The target is a PAS domain-containing protein from Fluviispira sanaruensis.

Target sequence: MMDIIMILSNINNYFDFKEIHTLCPFGQNDMFSIVNILSEVLFASEGLKNFLGITDEEIIGKSSYDFTLQVENHEISETHGKLITEIGIVTKIKFRLIHKSGELFWVESTAKSFTQKNSEDTMFFCLMKQIHCF

Starting nanobody: QVQLQESGGGLVQAGGSLRLSCAKSGRDDKIVTMGWFRQAPGKEREFVAAILLTSSYTNYADSVKGRFTILRDKGMNTAYLQMNSLEPEDTAVYYCAASYGFPGRGENYYFWGQGTQVTVSS

Computed backbone of the complex, before any changes:
Amino acid sequence: MMDIIMILSNINNYFDFKEIHTLCPFGQNDMFSIVNILSEVLFASEGLKNFLGITDEEIIGKSSYDFTLQVENHEISETHGKLITEIGIVTKIKFRLIHKSGELFWVESTAKSFTQKNSEDTMFFCLMKQIHCF
Amino acid sequence: QVQLQESGGGLVQAGGSLRLSCAKSGRDDKIVTMGWFRQAPGKEREFVAAILLTSSYTNYADSVKGRFTILRDKGMNTAYLQMNSLEPEDTAVYYCAASYGFPGRGENYYFWGQGTQVTVSS
């Protein structure tokens, strides 16, 4: 809880999370991550790690595509391209996450870009909810 | 439909330089990244460099940092790989690739060229 609040407090100065909070309040049990422009995971919430059965050592610094199906990465990357090119948009996309066991789970990801304080580094906040898509 | 065509490969002595070019044809406004990969005989294809076409953001493999430079033209249809201080270990087929998303290391590139051979002799 406190680590997540500290991280979000540091980045909230450059980005408005109110729209995302209004639609889907988040905290320590919610599934979210922060990734950089290379799709490397900079932060993963406890909810996301518990959902995937993984630790920080297994996800921090790794490509976010390590946790998605390769056949769906085309569509996921197109969504990332929109976030890069269309300032201020919120994207939603459904795809499958891969649990440490290999089991697949459908999620809906809501994402928005923001700029890191003291640099022009673009970062991406990704909030995920489990859904049942068959 | 996007097509990628590499050029500029060839034979060069160690310590030399080459510039590869990759021309993107076809209209696809969603392509935002171009990159270079290489495959040496008996090895897996590996990432070399990528550039975000909408800016100057670049990503390099550690093995080429400081020696290779990826560039783009203003029209966002051509990427270049300037290769300096070439070593025999740089010998490979070099492939151009393109993506709708991040300039990452391989998992999100869906358009590929046919490759151009670079051979570095000792």

All structures and effects on binding described here are computed, not measured.

## Asn59Gln and Pro103Ala

What do the nanobody swaps Asn59Gln and Pro103Ala do, given that the original residues rest on target Leu38 and Ile37, respectively?

The mutant is predicted to bind far worse, so the starting design remains the baseline. It has no reliable modelled position on the target, leaving the cause unclear.

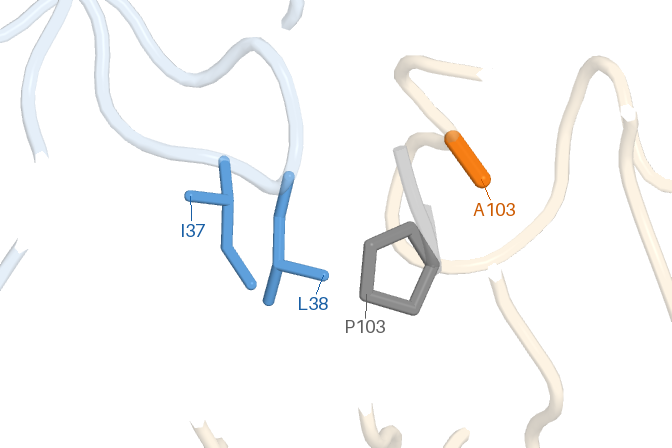
Pro103Ala is shown with the old side chain in gray, the new one in orange, and target Ile37 and Leu38 in blue. In every panel, a dashed line is a polar contact in that particular model; only those that persist from model to model count as bonds in the text.

## Phe102Tyr and Tyr110Arg

Binder Phe102 sits among target Ile37, Leu38, Ser39, His80, Ile84 and Phe124, while Tyr110 meets target Asn73 and His74, hydrogen-bonding to the latter's backbone. How do Phe102Tyr and Tyr110Arg fare?

They are predicted to destabilize the complex greatly and are dropped. The new contacts are uncertain, but either a hydroxyl in a greasy patch or the loss of the ring at 110 could be costly.

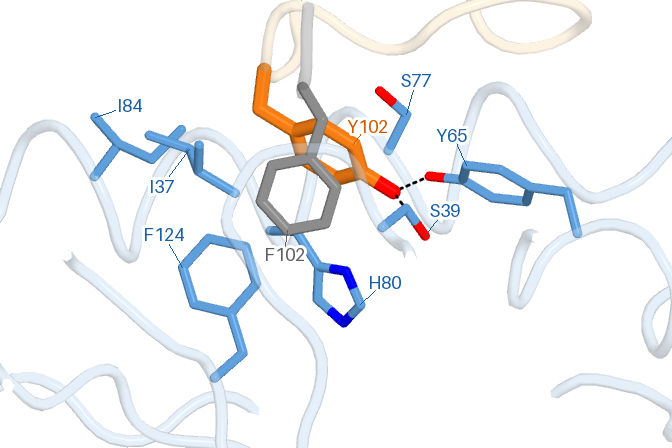
Phe102Tyr appears among target Ile37, His80, Ile84 and Phe124.

## Leu52Tyr and Pro103Arg

With binder Leu52 against target Ile84 and Pro103 against target Ile37, what follows from Leu52Tyr and Pro103Arg?

The pair is predicted to impair binding severely, and the baseline stays. No dependable structure emerges, though larger, more polar side chains may suit these isoleucines poorly.

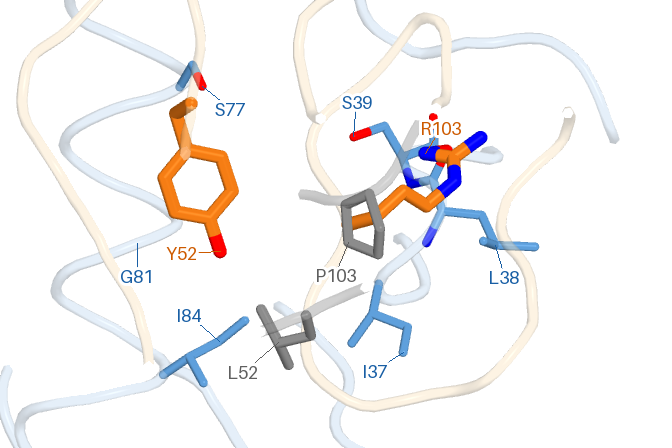
Leu52Tyr and Pro103Arg are drawn with target Ile37, Leu38 and Ile84.

## Leu52Arg, Phe102Ile and Asn108Leu

Binder Leu52 and Phe102 share the target patch around Ile84, and Asn108 leans on target Tyr65. What happens with Leu52Arg, Phe102Ile and Asn108Leu?

This mutant is predicted to bind much worse and is set aside. It cannot be placed with confidence. Adding charge and removing a ring at the hydrophobic patch are both plausible causes.

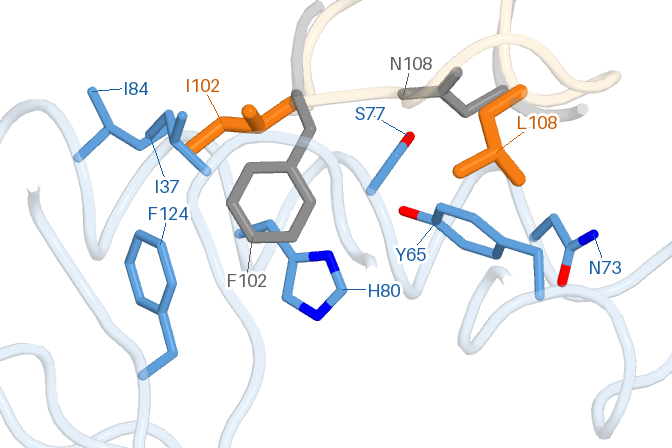
Phe102Ile and Asn108Leu are overlaid on the baseline's pose, near target Ile37, Tyr65 and Ile84.

## Lys30Met and Pro103Ile

Binder Lys30, in CDR1, forms a salt bridge with target Glu78, and Pro103 touches target Ile37. What comes of Lys30Met and Pro103Ile?

They are predicted to destabilize the complex sharply and are not kept. The binding geometry is unresolved, but uncharged methionine cannot form the salt bridge, which may contribute.

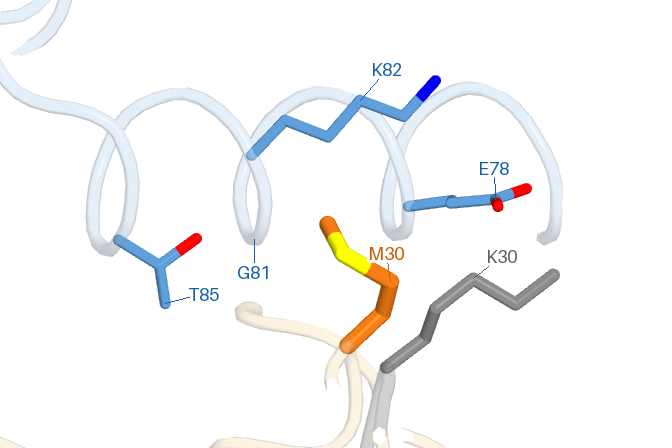
Lys30Met is shown near target Glu78, Gly81, Lys82 and Thr85.

## Gly101Leu and Tyr110Lys

Binder Gly101 grazes target Ser77, Gly81 and Ile84, while Tyr110 lies on target Asn73 and His74. How does binding respond to Gly101Leu and Tyr110Lys?

The swaps are predicted to impair it greatly, so the baseline holds. No trustworthy structure results. Leucine may crowd the target helix, and lysine lacks tyrosine's flat packing face.

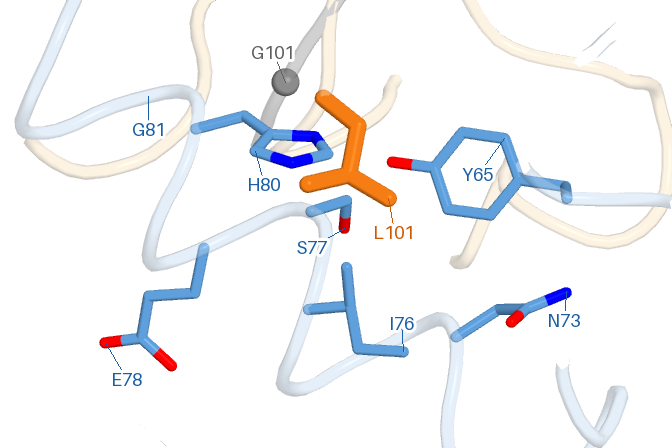
Gly101Leu is laid onto the baseline's pose beside target Ser77, His80 and Gly81.

## Ser55Arg and Tyr110Phe

Binder Ser55, in CDR2, has no lasting contact, whereas Tyr110 hydrogen-bonds to the backbone of target His74. What do Ser55Arg and Tyr110Phe change?

The mutant is predicted to bind better and becomes the baseline. Arg55 lies against target Ile84 and hydrogen-bonds to its backbone and to target Thr122. Phe110 gives up its hydrogen bond but covers target Asn73, His74 and Ser77. Arginine's reach probably helps, though neither swap is tested alone.

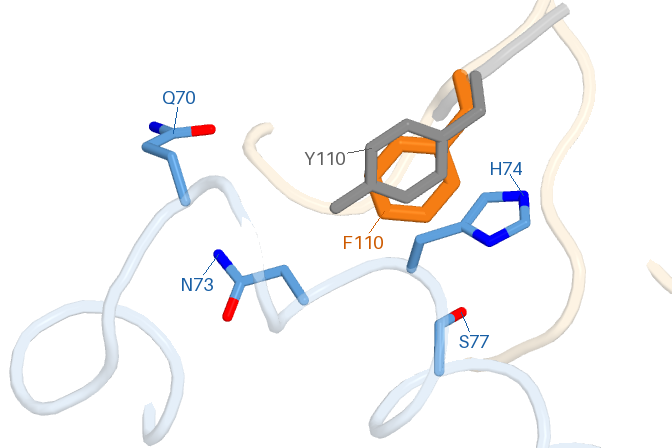
Tyr110Phe appears with target Gln70, Asn73, His74 and Ser77.

## Tyr100Phe, Gly101Val and Glu107Asp

In CDR3, Tyr100 spans target His74, Ser77 and Glu78, the Gly101 backbone hydrogen-bonds to Ser77, and Glu107 brushes target Tyr65, Gln70 and Asn73. What about Tyr100Phe, Gly101Val and Glu107Asp?

Together they are predicted to impair binding heavily and are discarded. Phe100 keeps only His74, Val101 presses on Ser77 without the hydrogen bond, and Asp107 just reaches Gln70. Binder Phe102 leaves target Ser39, His80 and Ile84, suggesting a displaced loop.

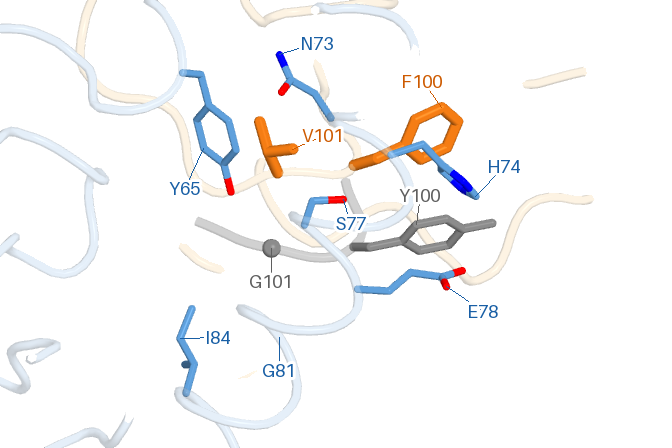
Tyr100Phe and Gly101Val are drawn near target His74, Ser77 and Glu78.

## Tyr100Phe and Gly101Val

What if Tyr100Phe and Gly101Val, both at residues contacting target Ser77, are made with binder Glu107 left alone?

Again the mutant is predicted to bind far worse and is dropped, so the loss does not require Glu107Asp. Phe100 holds only target His74, Val101 meets target Tyr65 and Ser77, and binder Phe102 sheds contacts. Branched valine may not fit where glycine does.

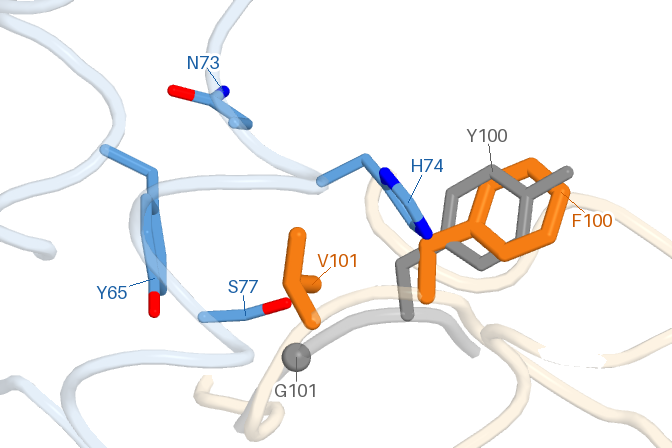
Tyr100Phe and Gly101Val are shown with the old binder laid onto the new pose, by target Tyr65, His74 and Ser77.

## Val32Ile, Tyr100Phe and Pro103Asn

Binder Val32 skims target Gly81 and Thr85, Tyr100 lies along the same helix, and Pro103 touches target Ile37. Where do Val32Ile, Tyr100Phe and Pro103Asn lead?

They are predicted to stabilize the complex, and all are carried forward. The longer Ile32 reaches target Gly81, Ile84 and Thr85, and Asn103 meets target Leu38. Binder Arg105 gains target Ser63, Tyr65 and a salt bridge to Asp66, perhaps because the loop is freer without proline, although binder Tyr57 and Phe102 lose some packing. Phe100 retains tyrosine's contacts, pointing to Gly101Val as the earlier problem.

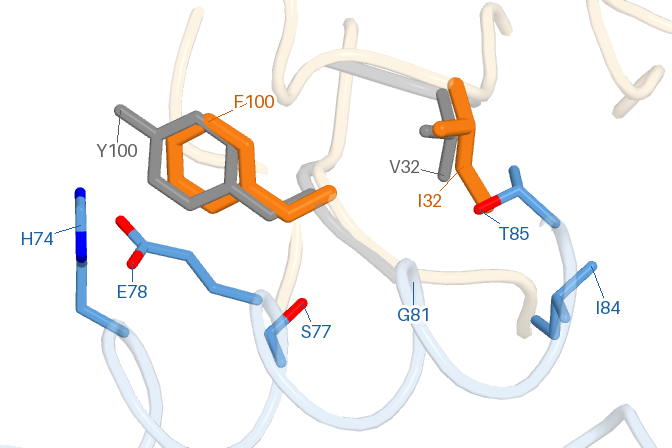
Tyr100Phe and Val32Ile appear with target His74, Glu78, Gly81, Ile84 and Thr85.

## Phe100Leu and Asn108Phe

Binder Phe100 covers target His74, Ser77 and Glu78, and Asn108 touches target Tyr65. What is the effect of Phe100Leu and Asn108Phe?

The pair is predicted to destabilize the complex severely and is not adopted. Phe108 spreads over target Tyr65, Asn73 and Ser77, but Leu100 keeps only Glu78, and binder Gly101 loses its bond to Ser77. Leucine may cover too little, or the new ring may shift the loop.

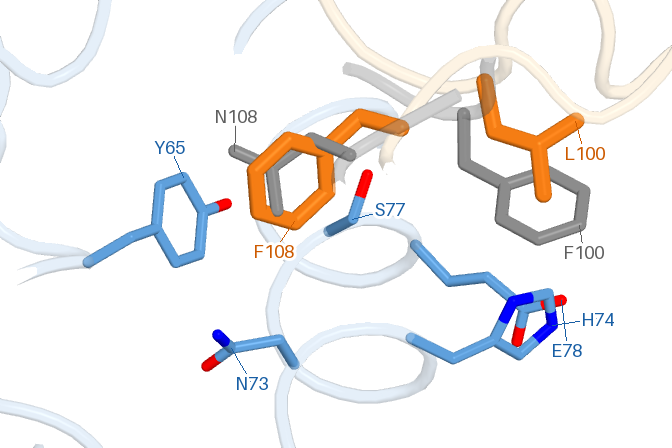
Phe100Leu and Asn108Phe are drawn with target Tyr65, Asn73, Ser77 and Glu78.

## Leu52Ile and Phe100His

Binder Leu52 rests on target Ile84, and Phe100 on the helix around target Ser77. How do Leu52Ile and Phe100His compare?

The mutant is predicted to bind much worse, leaving the baseline in place. Ile52 adds target Ile37, and His100 hydrogen-bonds to target His74. However, His100 no longer covers Ser77, and binder Gly101 loses its bond there, which may outweigh those gains.

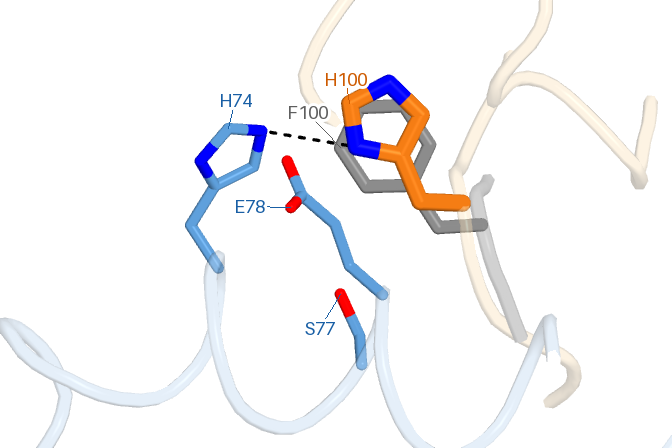
Phe100His is shown beside target His74, Ser77 and Glu78.

## Phe100Tyr and Phe110Tyr

Binder Phe100 and Phe110 both touch target His74 and Ser77. What happens when Phe100Tyr and Phe110Tyr restore their hydroxyls?

Predicted binding is about the same, and the phenylalanines stay. Tyr100 packs as before, and Tyr110 hydrogen-bonds to the backbone of target Asn73 and His74. Loss of binder Gly101's bond to Ser77 may offset this.

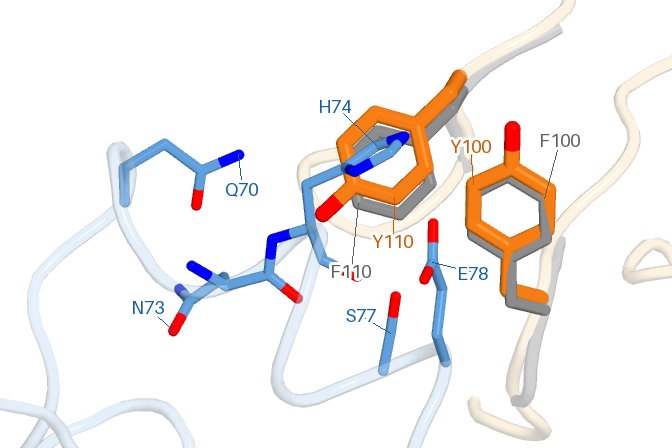
Phe100Tyr and Phe110Tyr appear near target Asn73, His74, Ser77 and Glu78.

## Gly104Arg and Asn108Leu

Binder Gly104 has no regular partner, and Asn108 sits on target Tyr65. What do Gly104Arg and Asn108Leu bring?

They are predicted to improve binding and join the baseline. Arg104 lies on target Leu38, which binder Asn59 and Asn103 release, and Leu108 contacts target Tyr65 and Asn73. Binder Arg105 adds a hydrogen bond to target Ser63, and Glu107 settles against target Gln70. Extra nonpolar packing may explain the gain, but the swaps cannot be credited separately.

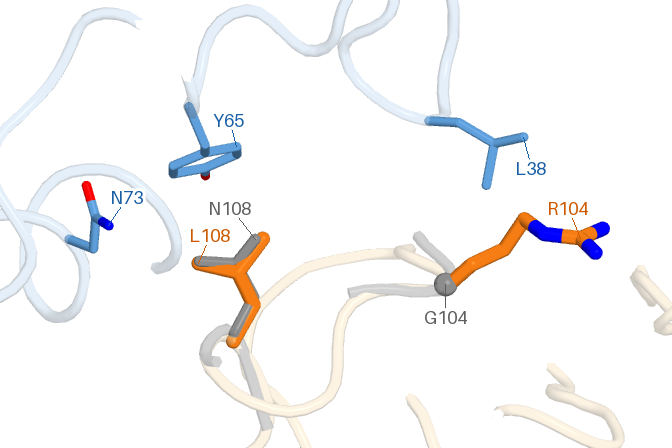
Asn108Leu and Gly104Arg are drawn with target Leu38, Tyr65 and Asn73.

## Ile32Leu and Phe100Gly

Binder Ile32 meets target Gly81 and Ile84, while Phe100 covers target His74, Ser77 and Glu78. How do Ile32Leu and Phe100Gly turn out?

This mutant is predicted to bind worse and is dropped. Leu32 keeps only Gly81, and Gly100 scarcely reaches the helix, so reduced packing is the likely cause.

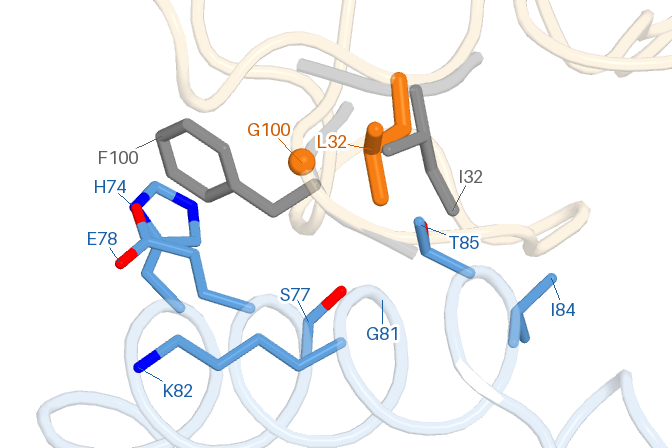
Ile32Leu and Phe100Gly are shown by target His74, Glu78, Gly81 and Ile84.

## Phe100Arg and Leu108Ile

With binder Phe100 on target His74, Ser77 and Glu78, and Leu108 on target Tyr65 and Asn73, what do Phe100Arg and Leu108Ile do?

They are predicted to leave binding essentially unchanged, and the baseline stands. Arg100 forms a salt bridge with Glu78 and Ile108 adds Ser77, which may compensate for the missing ring.

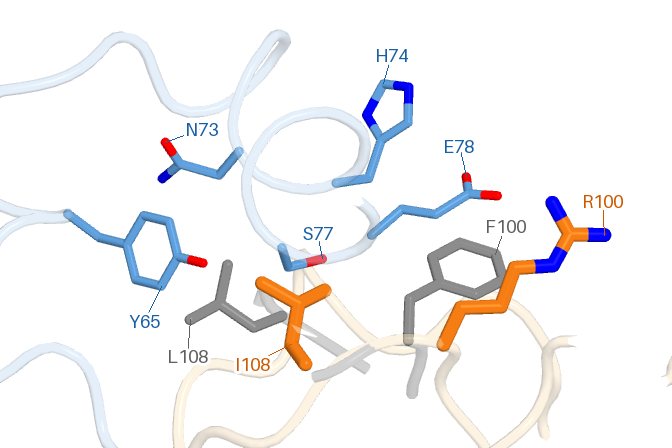
Phe100Arg and Leu108Ile appear with target Tyr65, Asn73, Ser77 and Glu78.

## What does this target want from a binder?

The best design carries Val32Ile, Ser55Arg, Tyr100Phe, Pro103Asn, Gly104Arg, Asn108Leu and Tyr110Phe, and is predicted to bind far better than the start.

Its sequence: QVQLQESGGGLVQAGGSLRLSCAKSGRDDKIITMGWFRQAPGKEREFVAAILLTRSYTNYADSVKGRFTILRDKGMNTAYLQMNSLEPEDTAVYYCAASFGFNRRGELYFFWGQGTQVTVSS

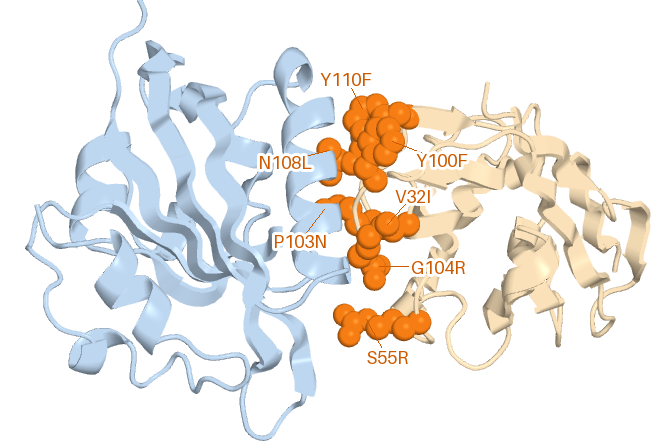
The final complex shows the target in pale blue and the binder in pale orange, with changed side chains as orange spheres.

The predictions favor close packing along the target helix from Asn73 to Thr85, with binder isoleucine at 32, aromatic rings at 100 and 110, and a small glycine at 101. Arginine at 100 is also tolerated alongside Ile108. Binder Leu52, Tyr57 and Phe102 cover the hydrophobic target residues Ile37, Leu38 and Ile84, joined by Arg104, while leucine or isoleucine at 108 suits target Tyr65. Long, basic side chains supply polar links: binder Lys30 to target Glu78, Arg55 to Thr122, and Arg105 to Ser63 and Asp66.

The predictions disfavor bulk at binder position 101, positive charge at 110, leucine, histidine or glycine at 100, and the replacements tried for Lys30, Leu52 and Phe102. Each came with other swaps, so these cautions remain inferences.